Biochemist: How does a binder cover a greasy patch while also satisfying the exposed backbone and acidic loop beside it? That is the problem at this site on an iron-sulfur cluster assembly accessory protein from a Gammaproteobacteria bacterium.

The target is: MLTITADAAAFIRQSAEQGNAQGLSLRVAAQRKESGEIEYAIGFDEATDDDIEFKTADVKVIVSPVYADLLQNCVMDYAEITPGERRIIFMNPNDPAYVPPTNVSGDVPQK

The starting nanobody is: EVQLVESGGGLVQAGGSLRLSCAASGSISSISARRWYRQAPGKQRELVASISFSGSTKYVDSVKGRFTISRDNAENTLYLQMNSLKPEDTAVYYCWDSPMGSILGTYWGQGTQVTVSS

A model of the two together, with the target as the first chain:
């Protein structure tokens, strides 16, 4: 199951309020590239009958069953990539580009 | 920051057609809903049409069969084809967008006036 940190959830709710997207769900999509790495996309969307719908950190989330396995045990965070720049990142054990943290603060966050 | 610019509005006789366009600066997430809204004088802004990630469309009952929403992701453009226009369709039309980028956001355009004369 995909989970969302408190920082990411706050950013998502703020974005929804600023954009008048309250009532929409956060769509999270994933696709495995030819390299074996996972490409992610996010946006506010309406659920369809085929979507898997759930709530995490008080955010309504939708994913397609086609790629839901790629997001198993994935954590979505909102983190500083460079000084002064934060973005949504995915800490995903299913992604070969992901290096789990071991007490290191200098790692470059994965997409 | 994303800027949305609507175009294609104008004055048209009842029964006529218009095609609205909404150009966006920057990348547009193909996994997000995109929408057209309208606001007539003295009324609340209302949803006209929506297109989801899966390509599903929804329309307010008053425009079903007359209006068609579509999108061109390569050109970052949202369209509304409006046929069989009625005086009741007179309003300012706004596009609504949820662009993908380094921030997750949703935005409104400045609006384009559509006036349908009887």
């Amino acid at each position: 199951m995909l989970t969302i940190t408190a920082d990411a959830a706050a950013f998502i709710r703020q974005s929804a309020e600023q954009g008048n997207a309250q009532g929409l769900s956060l769509r999270v999509a994933a696709q495995r590239k030819e390299s074996g790495e996972i490409e992610y996309a996010i946006g506010f969307d309406e659920a369809t009958d085929d979507d898997i719908e759930f709530k995490t950190a008080d955010v309504k989330v939708i994913v397609s069953p086609v790629y839901a396995d790629l997001l198993q045990n994935c954590v979505m965070d909102y983190a500083e990539i460079t000084p002064g720049e934060r973005r949504i990142i995915f800490m995903n054990p299913n992604d070969p580009a992901y290096v789990p943290p071991t007490n290191v603060s200098g790692d470059v966050p994965q997409k | 920051e994303v800027q949305l610019v609507e175009s294609g509005g104008g004055l048209v006789q009842a029964g006529g057609s218009l095609r609205l366009s909404c150009a966006a600066s920057g990348s547009i997430s193909s996994i997000s809903a995109r929408r057209w809204y309208r606001q007539a004088p003295g009324k609340q802004r209302e949803l006209v049409a929506s297109i989801s990630f899966s390509g599903s469309t929804k329309y307010v009952d008053s425009v079903k069969g007359r209006f068609t929403i579509s999108r061109d992701n390569a050109e970052n453009t949202l369209y509304l084809q409006m046929n069989s226009l009625k005086p009741e369709d007179t309003a300012v039309y706004y596009c609504w967008d949820s662009p993908m980028g380094s921030i997750l956001g949703t935005y409104w355009g400045q609006g384009t006036q559509v006036t349908v004369s009887s």

Structural biologist: All the structures and outcomes here are computed, not measured. Numbering runs sequentially along each chain, without an antibody scheme.

In the binder's CDR3, Leu104 lies against target Phe11, Ile12, Ser15, Ile42 and Phe44. Binder Ser32, Ala33 and Ser98 hydrogen-bond to the backbone of target Phe44, while binder Arg35 and Lys58 form salt bridges with target Glu46. This is our working design, the one each change is made in and compared with.

Biochemist: What happens to binding when the nanobody carries Arg35→Met/Ser102→Gln?

Structural biologist: Predicted binding deteriorates sharply, and no reliable pose emerges. Arg35 rests on target Leu24 and pairs with Glu46, whereas Ser102 has no steady partner. Losing the salt bridge is a plausible cause, though the changes aren't separated.

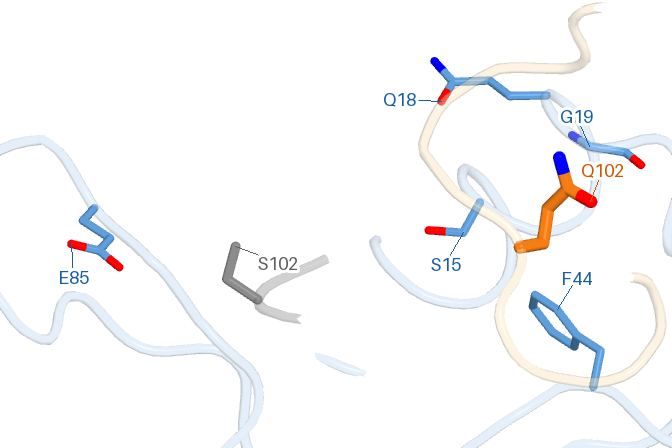
Ser102→Gln overlaid on the earlier pose, with the old side chain gray, the new one orange, and target Ser15, Gln18, Gly19 and Phe44 blue. Throughout, dashed lines are the polar contacts of just the one model drawn; only those that persist from model to model count as bonds in the text.

Biochemist: Does Phe53→Arg/Ser98→Lys/Ser102→Arg bind less or more avidly than the working design?

Structural biologist: Far less avidly, by prediction. Originally, the Phe53 backbone bonds to target Asp45, and Ser98 to the target backbone. The new contacts are uncertain, but a long lysine may not fit where a small hydroxyl does.

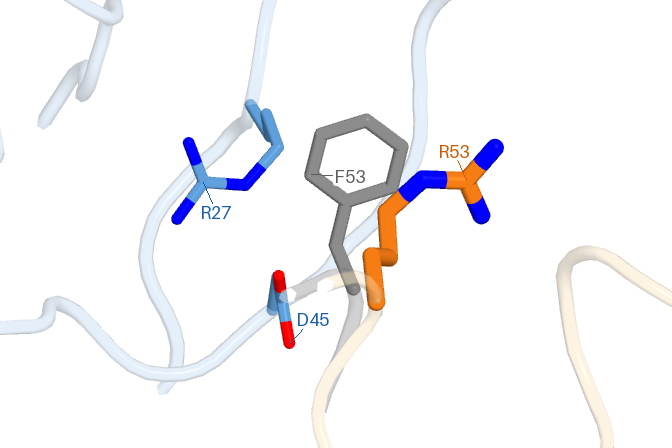
Phe53→Arg overlaid on the earlier pose, beside target Arg27 and Asp45.

Biochemist: Does Ser32→Gly/Phe53→Ser improve binding, or is it a liability?

Structural biologist: Neither; it's predicted to be about neutral, and isn't kept. In CDR1, Gly32 gives up serine's contact with target Gly43 and its bond to Phe44. In CDR2, Ser53 retains the backbone bond to target Asp45 and adds a side-chain bond. Loss and gain may cancel.

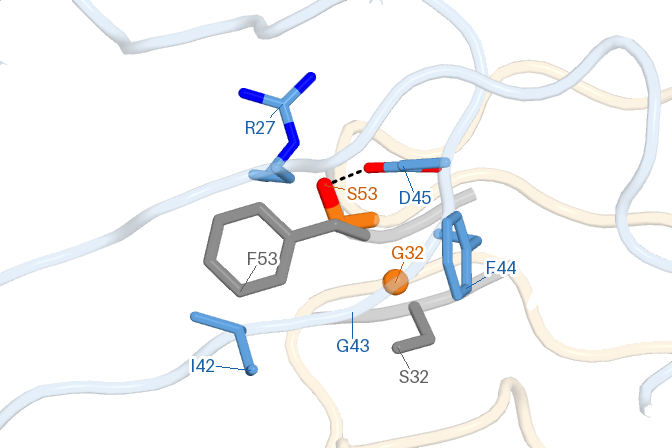
Ser32→Gly/Phe53→Ser with target Gly43, Phe44 and Asp45.

Biochemist: What happens with Ser98→Asp/Ile103→Pro?

Structural biologist: Binding is expected to fall steeply, with no dependable pose. Aspartate cannot donate a hydrogen bond as Ser98 may do to the target's Phe44 backbone. Ile103 has no steady contact to lose, but proline could distort CDR3.

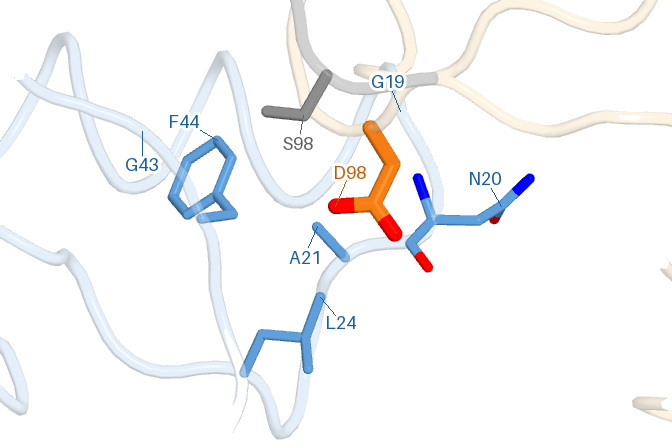
Ser98→Asp overlaid on the earlier pose, near target Leu24, Gly43 and Phe44.

Biochemist: Is Ile31→Pro/Ser32→Gly/Ala33→Gly a less or more avid binder?

Structural biologist: Less avid, in the prediction. The original CDR1 stretch lies along target Arg27 and Ala41 through Asp45, with Ala33 bonded backbone to backbone with target Phe44. The variant's placement is uncertain; proline and glycines may disturb the shape supporting that pairing.

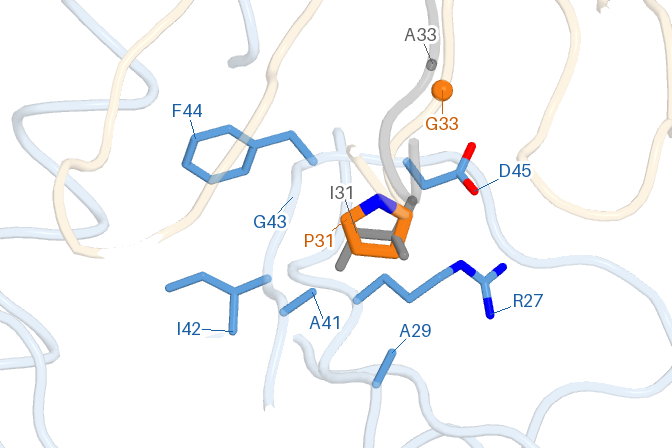
Ile31→Pro/Ala33→Gly with target Arg27 and Ala41 through Asp45.

Biochemist: Is Ile31→Phe/Lys58→Arg/Met100→Val a help or a liability?

Structural biologist: A predicted liability. Beforehand, Ile31 touches target Arg27 and Ala41 through Gly43, Lys58 pairs with target Glu46, and Met100 grazes target Ile42. Charge is conserved, so shape may be at fault, but without a trustworthy pose I can't say where.

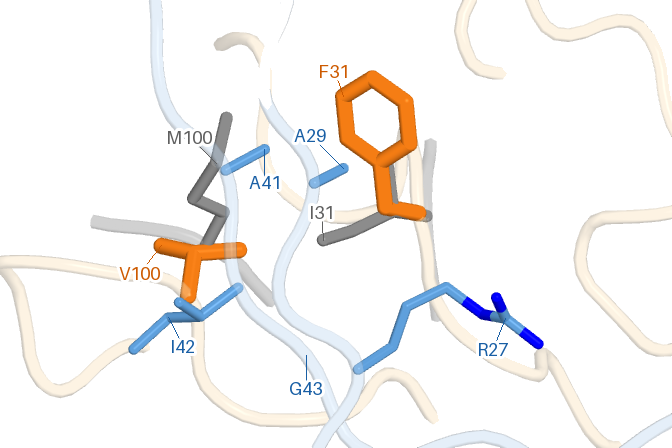
Ile31→Phe/Met100→Val with target Arg27, Ala41, Ile42 and Gly43.

Biochemist: What does Gly105→Pro do to binding?

Structural biologist: Modelled binding deteriorates. Gly105 has no steady target contact and the variant's pose is unresolved, so contacts don't explain it. Proline may restrict a backbone conformation that CDR3 needs.

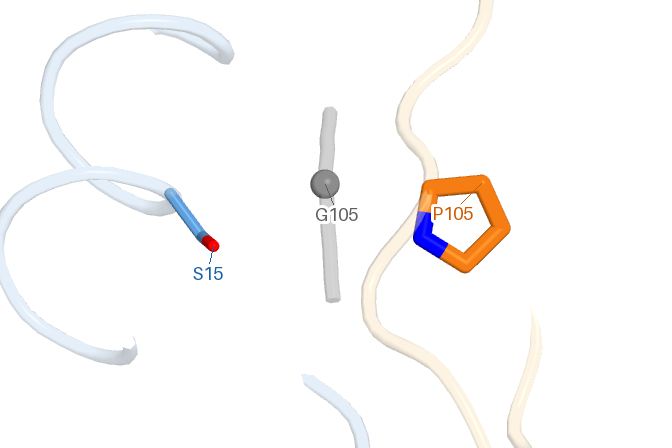
Gly105→Pro beside target Ser15.

Biochemist: Does Ser52→Ala/Trp96→Met/Thr106→Ser bind less or more avidly?

Structural biologist: Less avidly, as computed, and its placement is unclear. Trp96 bonds to the target's Gly19 backbone and covers its Ala21 and Leu24; methionine lacks both the ring and its NH. Thr106 also touches target Gly19, and Ser52 skims target Asp45, so the cost may be shared.

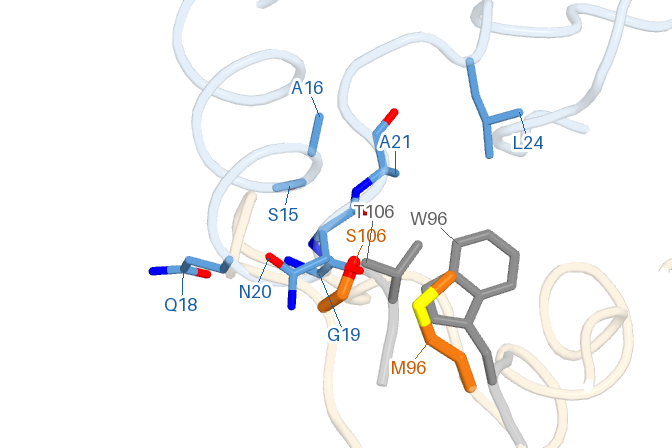
Trp96→Met/Thr106→Ser overlaid on the earlier pose, with target Gly19, Ala21 and Leu24.

Biochemist: Does Ser52→Arg/Leu104→Phe improve binding or hinder it?

Structural biologist: It's predicted to hinder it, leaving no convincing pose. Ser52 hardly reaches target Asp45, but Leu104 sits among target Phe11, Ile12, Ile42 and Phe44. A rigid ring might crowd that patch, although its effect isn't isolated.

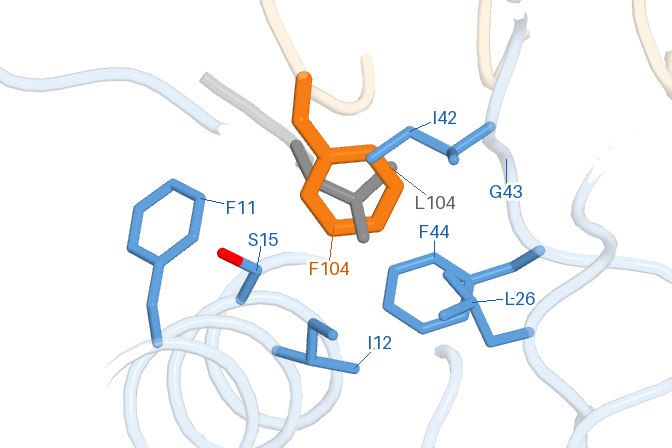
Leu104→Phe among target Phe11, Ile12, Ile42 and Phe44.

Biochemist: What happens with Trp96→Leu/Ser98→Asp?

Structural biologist: Predicted binding deteriorates greatly. The original side chains bond to the target backbone at Gly19 and Phe44. The new arrangement is uncertain, but neither replacement normally offers a side-chain hydrogen-bond donor, which may explain the loss.

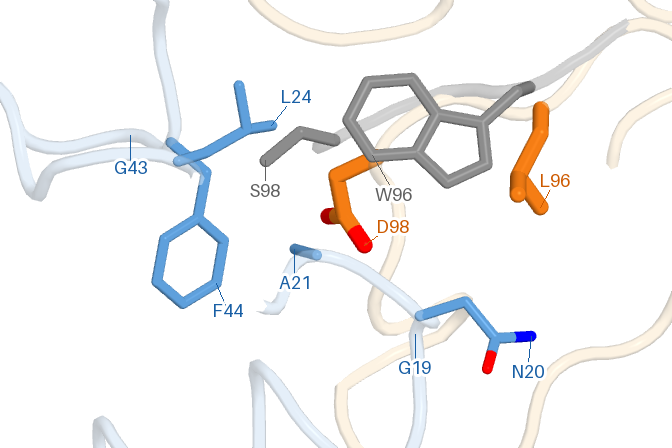
Trp96→Leu/Ser98→Asp overlaid on the earlier pose, with target Gly19, Leu24 and Phe44.

Biochemist: Is Leu104→Met less or more avid?

Structural biologist: About equally avid, by prediction, so the working design stays. Methionine loses leucine's steady contacts with the hydrophobic patch, while binder Met100 gains contact with target Gly43. That may compensate, but the contacts don't fully explain the tie.

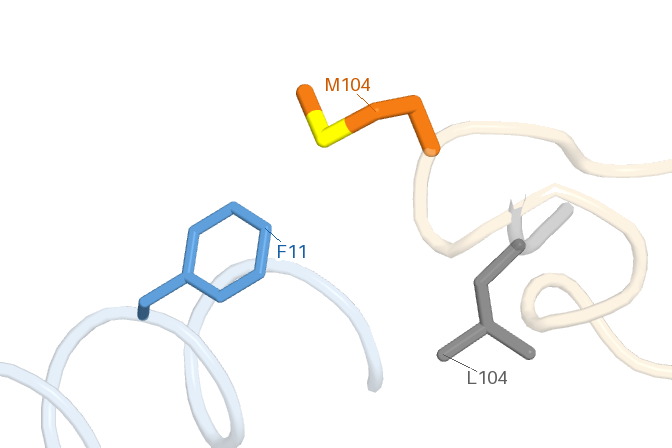
Leu104→Met near target Phe11, with the old binder laid onto the new pose.

Biochemist: Is Arg35→Asn/Ser52→Asn/Thr106→Arg an improvement or a liability?

Structural biologist: A major predicted liability, with no settled pose. Asparagine cannot reproduce Arg35's salt bridge to target Glu46, and arginine may be too bulky where Thr106 meets target Gly19. Ser52 has little contact to lose.

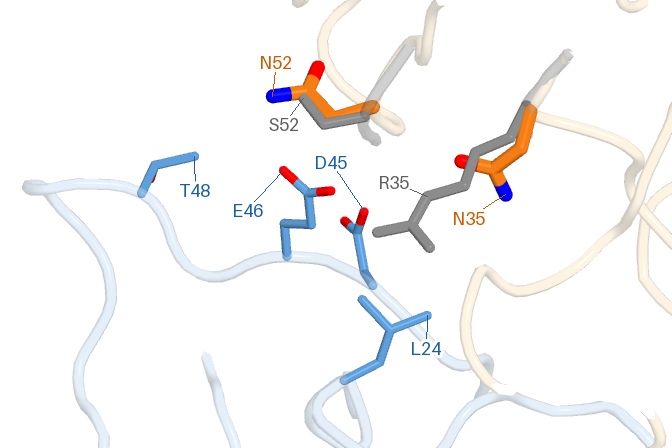
Arg35→Asn/Ser52→Asn overlaid on the earlier pose, with target Leu24, Asp45 and Glu46.

Biochemist: How does binding respond to Met100→Trp?

Structural biologist: It's expected to weaken. Met100 only brushes target Ile42, and the variant can't be placed reliably. I suspect there is too little room for an indole beside that strand.

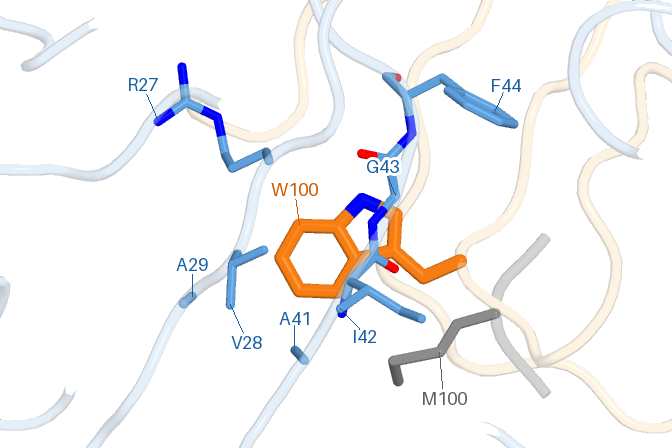
Met100→Trp overlaid on the earlier pose, with target Arg27, Ala41 and Ile42.

Biochemist: Does Thr106→Val bind less or more avidly?

Structural biologist: More avidly, by prediction, and it becomes the working design. Valine keeps the contact with target Gly19 and also reaches Phe44. Swapping a hydroxyl for a methyl probably suits that aromatic neighbor while adding little bulk. Elsewhere, binder Met100 gains target Arg27 and Gly43, and binder Leu104 gains target Leu26, while binder Ile31 leaves target Arg27, Ala41 and Ile42.

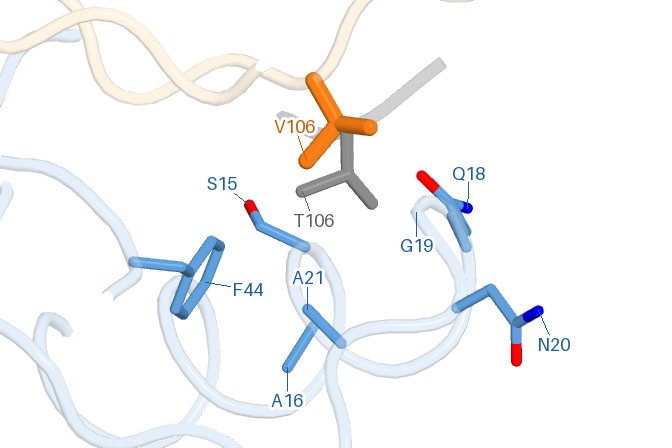
Thr106→Val with target Ser15, Gly19 and Phe44.

Biochemist: Does Ser52→Arg/Met100→Leu/Gly105→Lys help or hurt?

Structural biologist: It improves modelled binding, and all three changes carry forward. Arg52 lies against target Glu46, where serine had no steady contact; its charge may suit the acidic loop, though no salt bridge appears. Leu100 keeps methionine's contacts with target Arg27, Ala41 and Ile42 but loses Gly43. Lys105, like glycine, has no steady partner. No single change can take the credit.

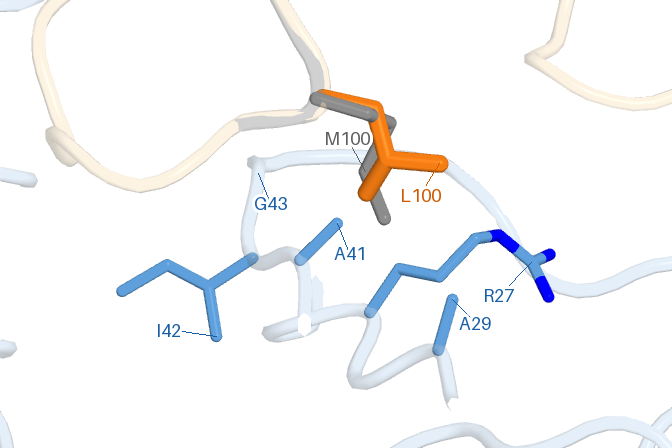
Met100→Leu with target Arg27, Ala41, Ile42 and Gly43.

Biochemist: What happens on adding Ile31→Ser/Ser102→Gln?

Structural biologist: Predicted binding improves, and both join the working design. Ser102 only grazes target Ile42, whereas the longer glutamine hydrogen-bonds to the target's Tyr40 backbone. Position 31 has no steady contact before or after. Binder Ser32 regains target Gly43 and the Phe44 backbone, while binder Ser50 loses a bond to target Glu46. Either change could be helping. Glutamine's acceptance here also casts suspicion on Arg35→Met in their earlier pairing.

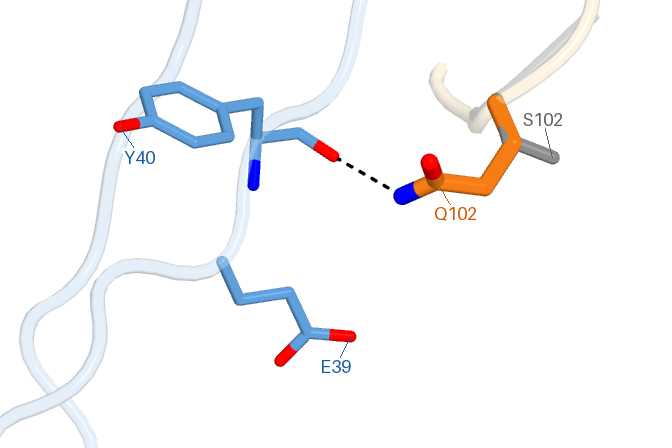
Ser102→Gln with target Glu39 and Tyr40.

Biochemist: Is Trp96→Leu alone less or more avid?

Structural biologist: Far less avid, as computed, so it's dropped. Tryptophan bonds to the target's Gly19 backbone and covers its Leu24; leucine scarcely reaches Gly19. Binder Ser32 also loses its hold on target Gly43 and Phe44. The binder's framework Trp108 picks up a bond to target Gly19, apparently without making up for the missing indole.

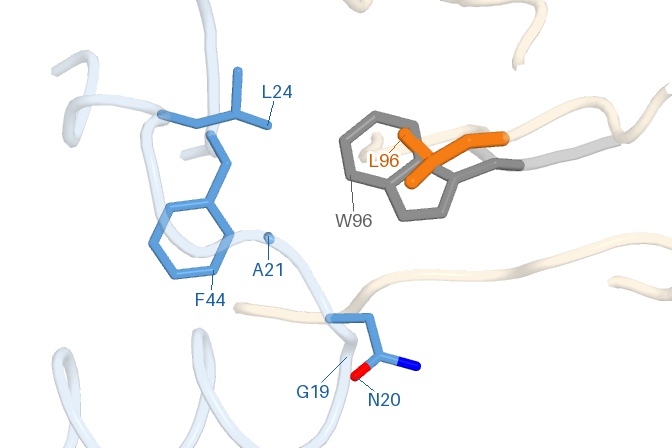
Trp96→Leu with target Gly19, Ala21 and Leu24.

Biochemist: Does Ser54→Thr/Val106→Asn improve binding, or is it a liability?

Structural biologist: It's a large predicted liability, despite new contacts. Thr54 rests on target Thr48, which serine only skims. Asn106 still touches target Gly19 and Phe44 and adds a bond to the Ser15 backbone. However, binder Ser32 loses target Gly43, and binder Ala33 and Phe53 lose, respectively, packing and a backbone bond with target Asp45. Those losses, or a polar amide against an aromatic ring, may outweigh the gains.

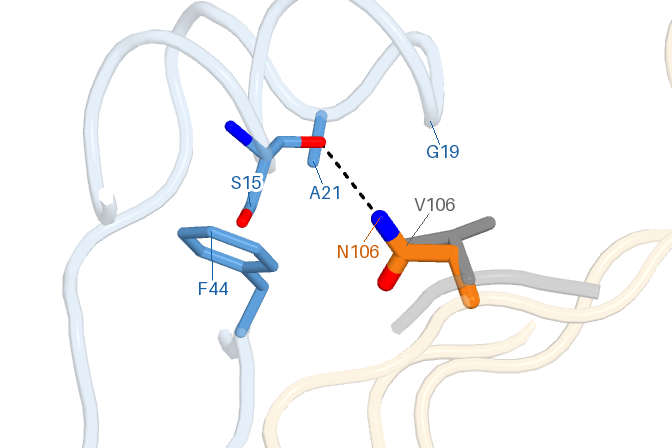
Val106→Asn with target Ser15, Gly19, Ala21 and Phe44.

Biochemist: What happens with Ser54→Ala/Ser56→Thr/Ile103→Arg?

Structural biologist: Expected binding deteriorates sharply, and the working design stands. Before and after, positions 54 and 56 merely brush target Thr48, as 103 does target Ile42. Binder Phe53 gains packing against target Asp45, while binder Ser32 loses target Gly43 and its bond to Phe44. The loops may shift, but the local contacts don't explain so large a drop.

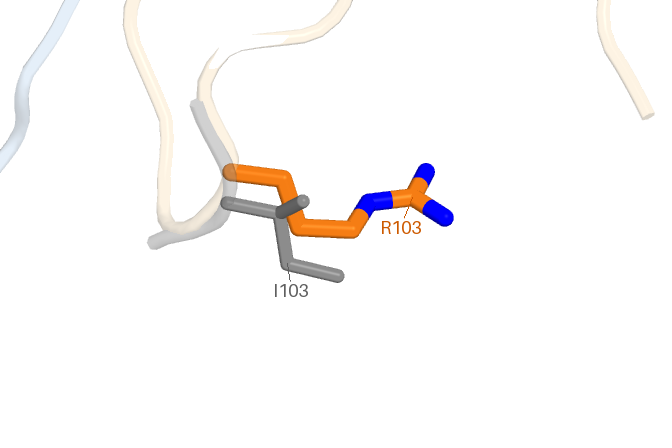
Ile103→Arg, with no target residue close enough to be drawn.

Biochemist: Which design comes out best overall?

Structural biologist: The one carrying Ile31→Ser/Ser52→Arg/Met100→Leu/Ser102→Gln/Gly105→Lys/Thr106→Val. It is predicted to bind far better than the start, with a confidently modelled interface.

Its sequence is: EVQLVESGGGLVQAGGSLRLSCAASGSISSSSARRWYRQAPGKQRELVASIRFSGSTKYVDSVKGRFTISRDNAENTLYLQMNSLKPEDTAVYYCWDSPLGQILKVYWGQGTQVTVSS

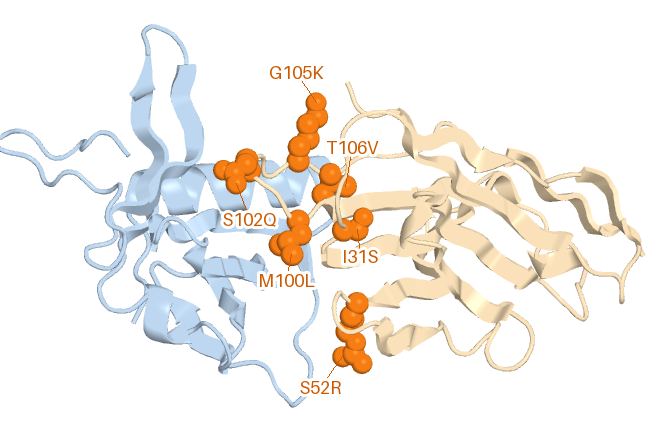
The whole final complex, with the target pale blue, the binder pale orange and side chains that differ from the start as orange spheres.

Biochemist: So what does this target want from a binder?

Structural biologist: The predictions favor moderately sized aliphatic side chains on its hydrophobic surface: Val106 against target Phe44, Leu104 among target Phe11, Ile12 and Ile42, and Leu100 along target Ala41 and Ile42. Valine's benefit is seen in isolation, and methionine is tolerated at 104.

They also favor hydrogen-bond partners for the exposed backbone: above all Trp96 for target Gly19, then small Ser32 and Ser98 for target Phe44, and Gln102 for target Tyr40. Around target Glu46, they favor the binder's basic Arg35, Arg52 and Lys58. Apart from Trp96, these polar preferences rest on contacts and combined changes.

They argue against leucine at binder position 96, tryptophan at 100 and proline at 105. Less directly, they disfavor losing the charge at 35, adding charge at 98, or putting larger polar side chains at 106, where even an extra hydrogen bond can come with much weaker predicted binding.